Researcher: The target is a bacterial acyl-CoA dehydrogenase C-terminal domain-containing protein. Its site is a largely helical surface with adjoining loops, met by a 72-residue minibinder.

Target: MAEAAWDLVLDSTKSGRPITSAYSDIREAPGYRFALADARTAIDTGRFHLLRAADAIDSAAHEGRILEAGERARLRGDTAVATLSFRNAVDLLLDIGGTRSFALSNPLQRVWRDIEVAGRHGLNNVLMNREEYALSLLGMDQAFPDYL

Starting binder: DDLIDELADLVEELFDAVKTGHAKETLIKILDVADKIAKRDDDDDDDDDESERLVYAIAMAFYILQNPYYPR

Here is the predicted structure of the unmutated complex.
Amino acid sequence: MAEAAWDLVLDSTKSGRPITSAYSDIREAPGYRFALADARTAIDTGRFHLLRAADAIDSAAHEGRILEAGERARLRGDTAVATLSFRNAVDLLLDIGGTRSFALSNPLQRVWRDIEVAGRHGLNNVLMNREEYALSLLGMDQAFPDYL
Amino acid sequence: DDLIDELADLVEELFDAVKTGHAKETLIKILDVADKIAKRDDDDDDDDDESERLVYAIAMAFYILQNPYYPR
């Protein structure tokens, strides 16, 4: 979803749409260029963490082993930071897109709504995932054997 | 809708892929299909239903990555 928001905003930005009366071409606005770079970096960060989680799962499967409890807790840390990074990226892309992004016909506001809901979905509880990871790092792992 | 159905099939595949060492390739496919769905211009179909299915699929994919050894 975040890559879709990136594509939508990048296409609009490359076309040079005006913002405010001070800039006839958004590509000339330094703050907007920095926000664009930050949004790309936030997307990349989220993807890196998802892929690290998948790589750890696949490595264990190829070795015929089950991930240790600390490794499983890190999976929750990875998905939590990815979620937060994608939300941050779309928030920045909305800043670039401006109030036109919130028109009901605009797919960018729909992407934002969907990411915000997915990031708070019960299947993807960022607050609980970060707590579980923190407990593991502190050696206070409550053990989640109920899920094995 | 073929993309929504494809996404649902990929999420179902991910349940097995995390056990067979194919989680990364399946996840990449899920993300790509989700981006295609999200990027589509409106076709006046029920956007709330499409969004709900998209959100559930992504949340489920993240859940599977967090809990790769759980059944379903």

Modeller: Structures and outcomes alike are computed, not measured, with binding judged from the predicted interfaces.

Researcher: Each trial alters the running best binder. What about leucine 31 to arginine, valine 55 to phenylalanine and phenylalanine 62 to aspartate?

Modeller: Predicted binding is much weaker. Positions 31 and 62 both lose target Leu50, Asp62 also loses target Phe86 and Asn124, and Arg31 approaches target Arg47. Charges probably suit this hydrophobic patch poorly.

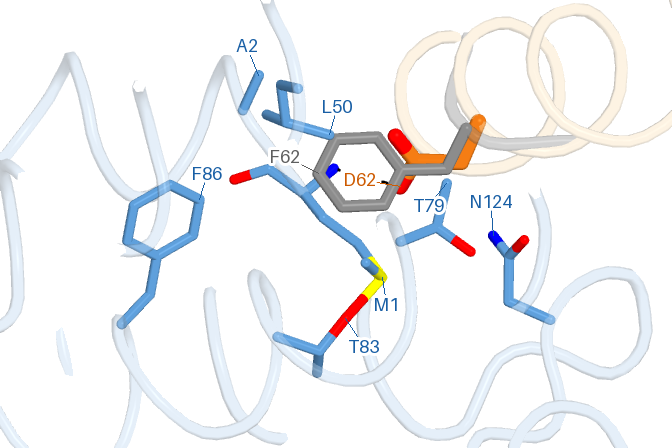
Phenylalanine 62 to aspartate (old side chain gray, new orange) near target Met1, Leu50 and Phe86 (blue). In every panel, a dashed line is a polar contact in that particular model; the text follows the consensus of the predictions, so the two can differ.

Researcher: Alanine 59 to isoleucine, glutamine 66 to asparagine and tyrosine 69 to leucine?

Modeller: A large predicted loss. Ile59 adds target Ala118, but the shorter Asn66 drops hydrogen bonds to target Asn124 and Asn129. Leu69 gives up most of tyrosine's packing and its hydrogen bond to the target's Leu67 backbone.

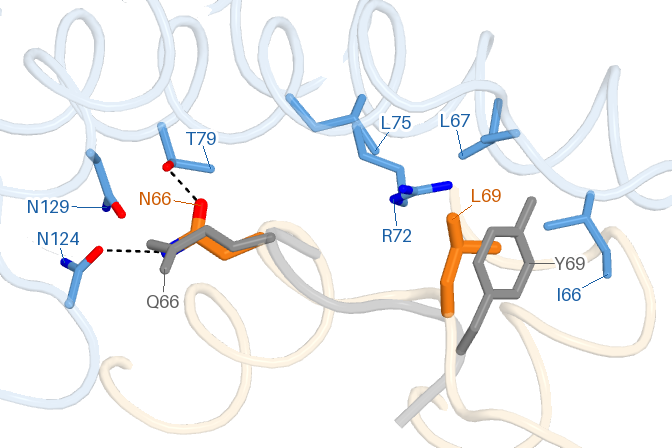
Glutamine 66 to asparagine and tyrosine 69 to leucine, near target Leu67 and Thr79.

Researcher: Valine 18 to glutamate with glutamine 66 to methionine?

Modeller: The pair is predicted to weaken binding. Glu18 only grazes target Ile57, which valine rested against, and Met66 replaces glutamine's hydrogen bonds with a backbone bond to target Arg76.

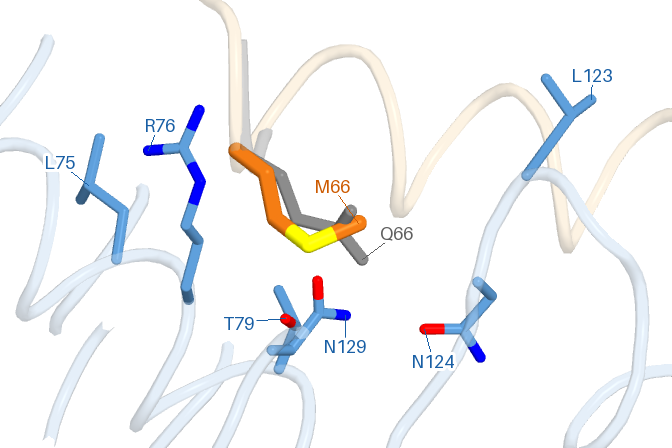
Glutamine 66 to methionine, beside target Arg76 and Thr79.

Researcher: Glycine 21 to arginine and leucine 65 to serine?

Modeller: These are predicted to be deleterious. Arg21 gains packing with target Ala61 and His62, while position 65 stays marginal, so the contacts offer no clear explanation.

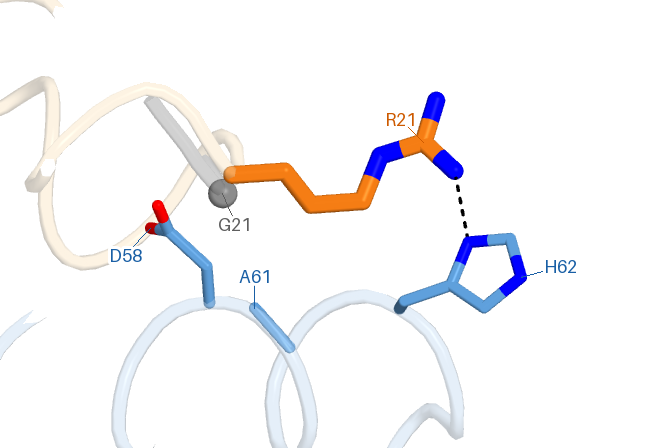
Glycine 21 to arginine, near target Ala61 and His62.

Researcher: Isoleucine 28 to valine and lysine 39 to leucine?

Modeller: The prediction is neutral, so neither is kept. Val28 retreats from target Leu51, and Leu39 trades a salt bridge with target Asp7 for hydrophobic contact with neighbouring Leu8, which may compensate.

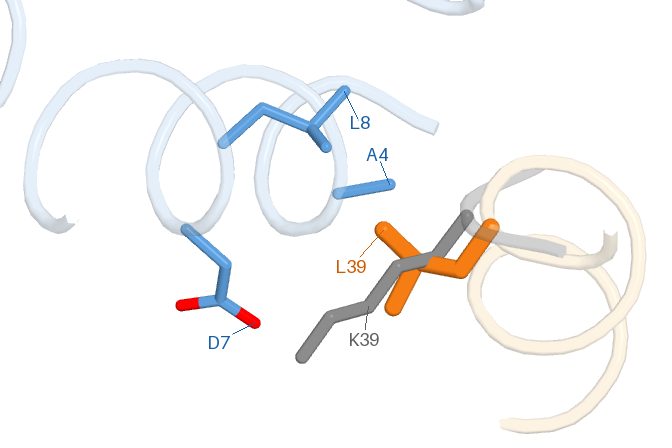
Lysine 39 to leucine, beside target Asp7 and Leu8.

Researcher: Lysine 24 to arginine, glutamine 66 to alanine and tyrosine 70 to isoleucine?

Modeller: This design is predicted to bind more tightly and becomes the running best. Arg24 preserves the salt bridge to target Asp55, Ala66 sheds glutamine's hydrogen bonds, and Ile70 leaves target Tyr147. Meanwhile, binder Phe62 gains target Thr83 and binder Leu65 gains target Ala54. The binder's third helix may sit more snugly, though no substitution can be credited alone.

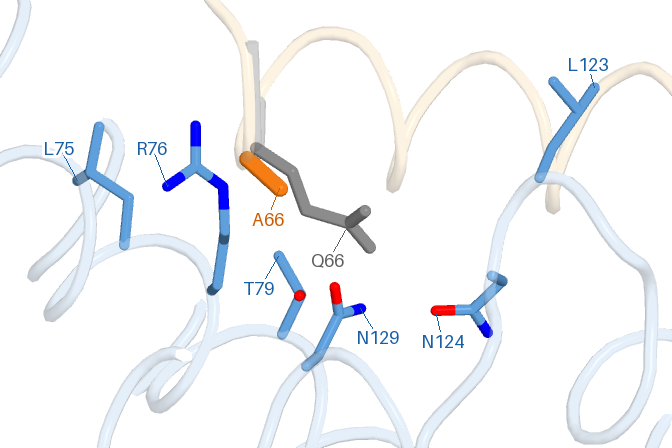
Glutamine 66 to alanine, near target Arg76 and Thr79.

Researcher: Tyrosine 63 to serine, asparagine 67 to glutamate and tyrosine 69 to isoleucine?

Modeller: They are predicted to weaken binding greatly. Ser63 retains target Leu123 and Glu67 forms a salt bridge with target Arg76, but Ile69 has no lasting contact. Losing tyrosine's hold on the target loop may outweigh the new bridge.

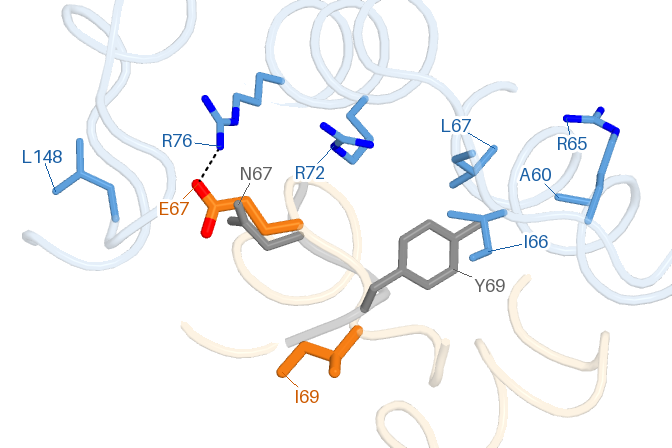
Tyrosine 69 to isoleucine and asparagine 67 to glutamate, near target Leu67 and Arg76.

Researcher: Alanine 17 to lysine with arginine 24 to methionine?

Modeller: A predicted loss. Position 17 remains peripheral. Met24 still lies against target Leu51 and Asp55, but being uncharged it forfeits the salt bridge, a plausible cause.

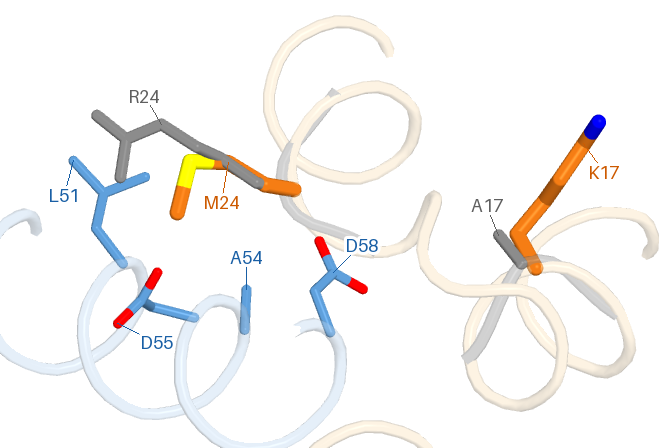
Arginine 24 to methionine and alanine 17 to lysine, near target Asp55 and Asp58.

Researcher: Valine 18 to leucine, alanine 59 to leucine and proline 68 to histidine?

Modeller: Predicted binding is far weaker. Leu18 keeps target Ile57, but His68 loses proline's contacts with target Ile57 and Leu75. Binder positions 56, 59 and 60 all lose target Leu123, perhaps because Leu59 fits poorly there.

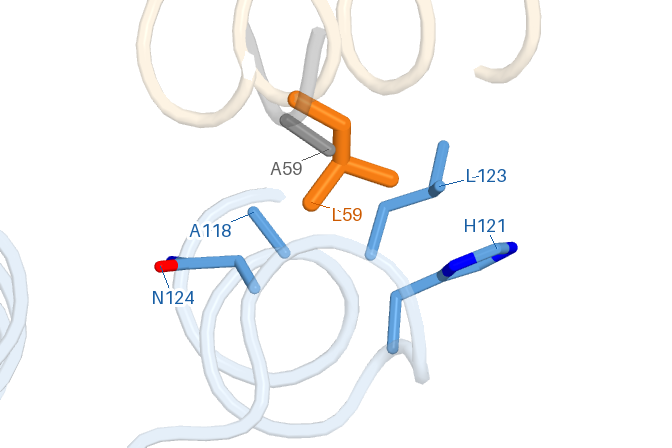
Alanine 59 to leucine, beside target His121 and Leu123.

Researcher: Arginine 24 to asparagine, lysine 39 to asparagine and phenylalanine 62 to isoleucine?

Modeller: This variant is predicted to bind more weakly. The salt bridges to target Asp55 and Asp7 disappear, and Ile62 misses target Leu50, Thr83 and Phe86, which the aromatic ring reached.

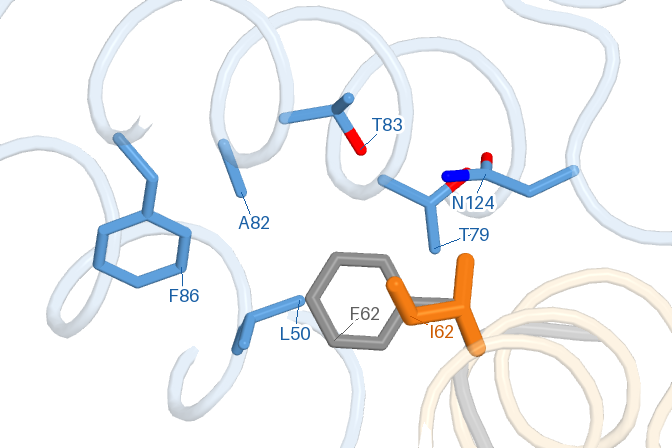
Phenylalanine 62 to isoleucine, near target Leu50, Thr79 and Phe86.

Researcher: Alanine 17 to lysine, aspartate 35 to valine and tyrosine 63 to glutamine?

Modeller: The set is predicted to be strongly deleterious. Contacts at 17 and 63 persist, but Val35 cannot make aspartate's hydrogen bond to the target's Met1 backbone. Binder Ile28 and Leu31 also lose their packing, suggesting a loosened second helix.

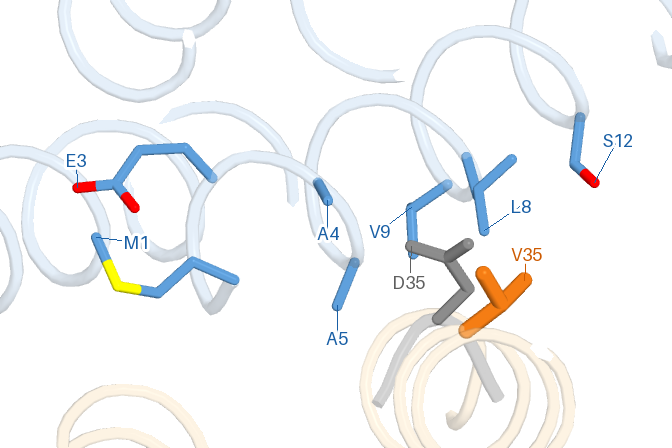
Aspartate 35 to valine, near target Met1, Glu3 and Leu8.

Researcher: Histidine 22 to asparagine and tyrosine 69 to tryptophan?

Modeller: Weaker binding is predicted. Asn22 keeps its backbone hydrogen bond to target Asp58. The bulkier Trp69 lies against target Arg72 and Arg76, abandoning target Ile66 and Leu67, hydrogen bond included.

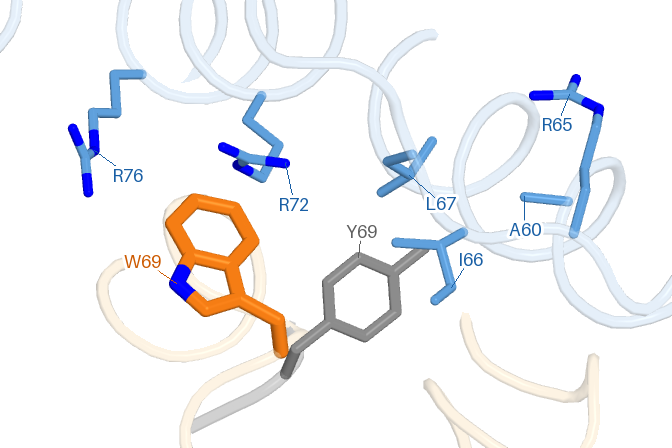
Tyrosine 69 to tryptophan, near target Leu67, Arg72 and Arg76.

Researcher: Lysine 39 to methionine and valine 55 to methionine?

Modeller: Together they give a predicted loss. Met39 drops the bridge to target Asp7, but so did leucine in a neutral trial. Met55 keeps valine's partners, while binder Ser51 loses its hydrogen bond to target Asp114, which may matter more.

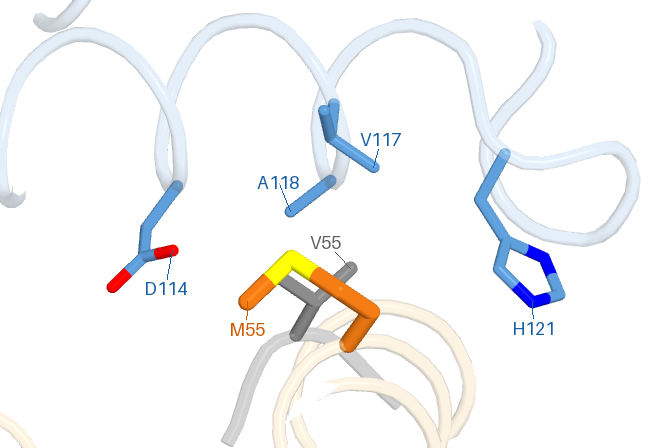
Valine 55 to methionine, beside target Asp114, Val117 and Ala118.

Researcher: Methionine 60 to valine and tyrosine 69 to phenylalanine?

Modeller: The design is predicted to bind much more weakly. Lacking the hydroxyl, Phe69 touches target Leu67 without hydrogen bonding and loses target Ile66 and Arg72. Val60 scarcely reaches target Leu123, so either substitution could contribute.

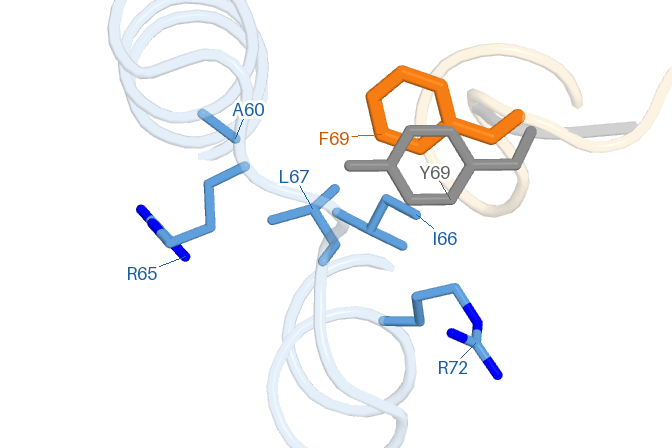
Tyrosine 69 to phenylalanine, near target Ile66, Leu67 and Arg72.

Researcher: Alanine 38 to serine and aspartate 47 to isoleucine?

Modeller: The pair is predicted to be beneficial, and both join the running best. Ser38 keeps alanine's contacts with target Met1 and Arg110. Asp47 had no stable partner in the previous running best, whereas Ile47 leans against target Arg110. That packing may help, though it is not isolated.

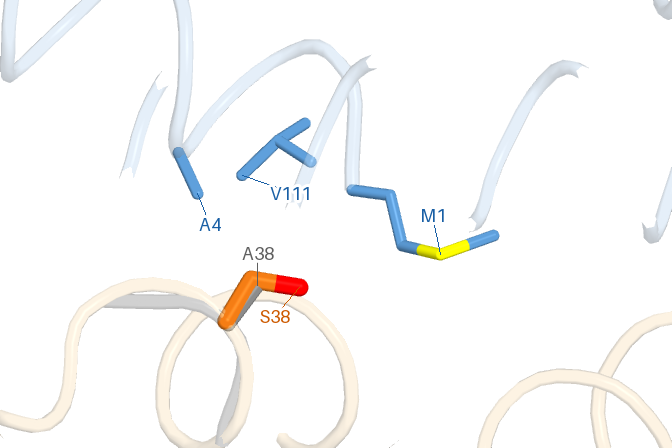
Alanine 38 to serine, near target Met1, Ala4 and Val111.

Researcher: Serine 38 to isoleucine, methionine 60 to leucine and alanine 66 to tryptophan?

Modeller: The predicted loss is large. Leu60 retains target Leu123, and Ile38 and Trp66 touch more residues. Yet binder positions 38 and 40 lose backbone hydrogen bonds to target Arg110, and binder Phe62 loses target Thr83. Added bulk may displace existing contacts.

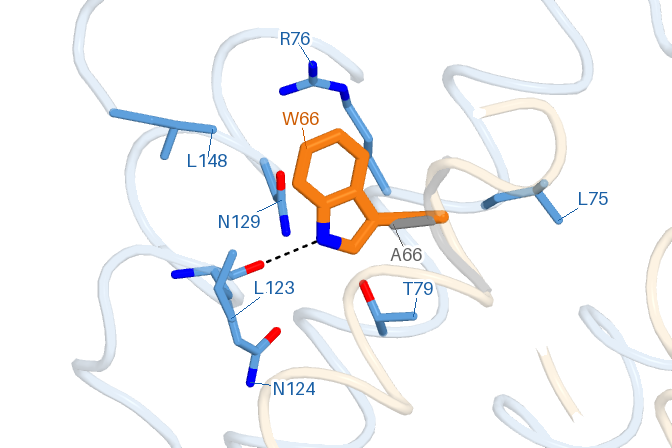
Alanine 66 to tryptophan, among target Leu75, Arg76 and Leu148.

Researcher: Aspartate 42 to asparagine and valine 55 to arginine?

Modeller: Predicted binding is about unchanged, and the running best stands. Asn42 stays peripheral. Arg55 forms a salt bridge with target Asp114 but loses target Ala118 and nears the target's positive Arg113, effects that may cancel.

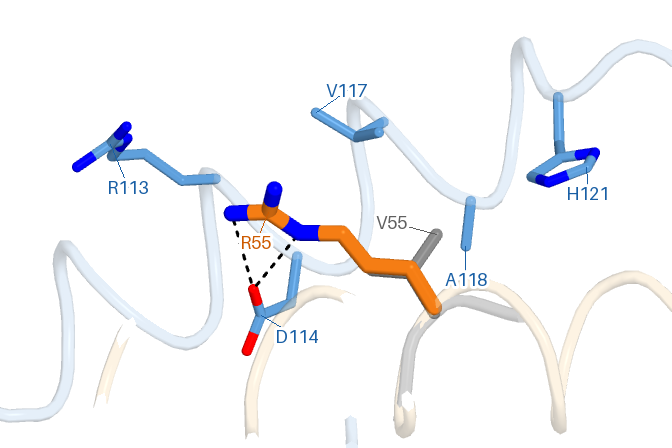
Valine 55 to arginine, beside target Arg113 and Asp114.

Researcher: Leucine 31 to tyrosine, valine 55 to leucine and alanine 66 to arginine?

Modeller: Much weaker binding is predicted. Tyr31 leaves target Leu50 for Glu3, Arg47 and Phe86, Leu55 keeps valine's partners, and Arg66 adds hydrogen bonds. However, binder Ser51, Met60 and Phe62 lose existing contacts, suggesting a disturbed third helix.

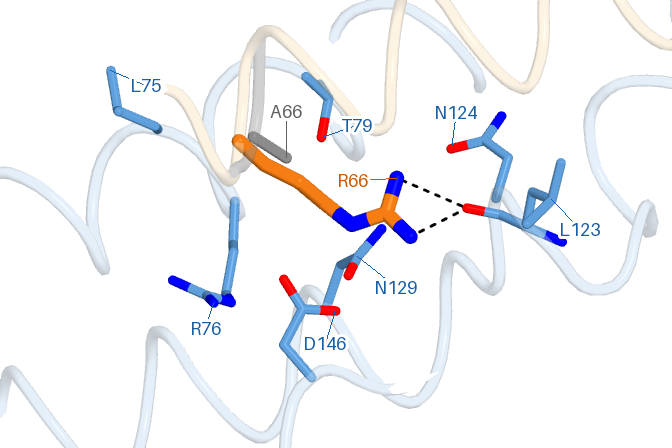
Alanine 66 to arginine, near target Arg76, Leu123 and Asn129.

Researcher: Aspartate 48 to glutamate and isoleucine 70 to valine?

Modeller: These are predicted to be neutral and are not kept. Glu48 loses the salt bridge to target Arg113, which appears dispensable, and position 70 had little contact to lose.

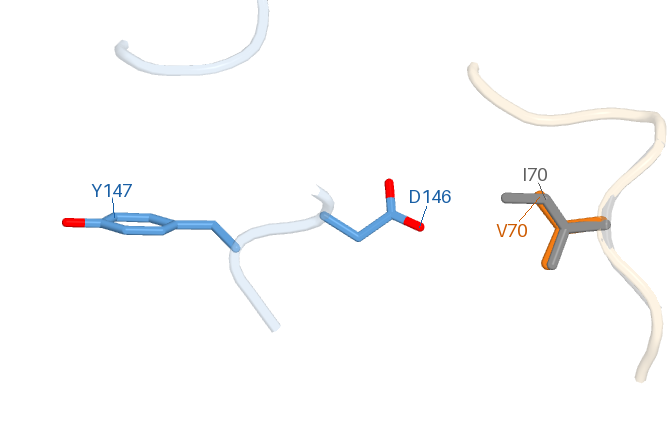
Isoleucine 70 to valine, near target Asp146 and Tyr147.

Researcher: Which design is best overall?

Modeller: The one combining lysine 24 to arginine, alanine 38 to serine, aspartate 47 to isoleucine, glutamine 66 to alanine and tyrosine 70 to isoleucine. Its interface is confidently modelled, and its predicted binding is stronger than the starting binder's.

Final binder: DDLIDELADLVEELFDAVKTGHARETLIKILDVADKISKRDDDDDDIDDESERLVYAIAMAFYILANPYIPR

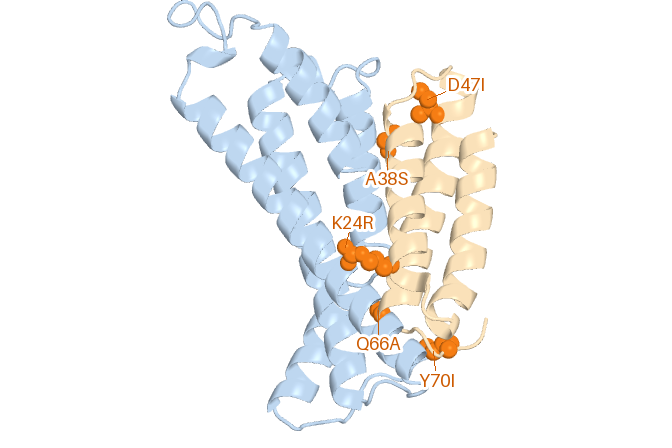
The final complex, with the target pale blue, the binder pale orange and substituted side chains as orange spheres.

Researcher: What does this target want from a binder?

Modeller: Substitutions came in groups, so individual preferences are inferences. The predictions favor hydrophobic binder residues at the centre: Leu31 and Phe62 against target Leu50, Val18 and Pro68 against target Ile57, and a small Ala59 with Met60 by target Leu123.

Around these, they favor a positive side chain at binder position 24 for target Asp55, aspartate at 35 for the target's Met1 backbone, and possibly isoleucine at 47 for target Arg110. Binder Tyr69 supplies both a ring and a hydrogen bond to the target's Leu67 backbone, and every trial replacing it gives a predicted loss.

They disfavor charges in the hydrophobic patches, bulk at binder positions 59 and 66, and new contacts gained at the expense of the third helix's existing fit.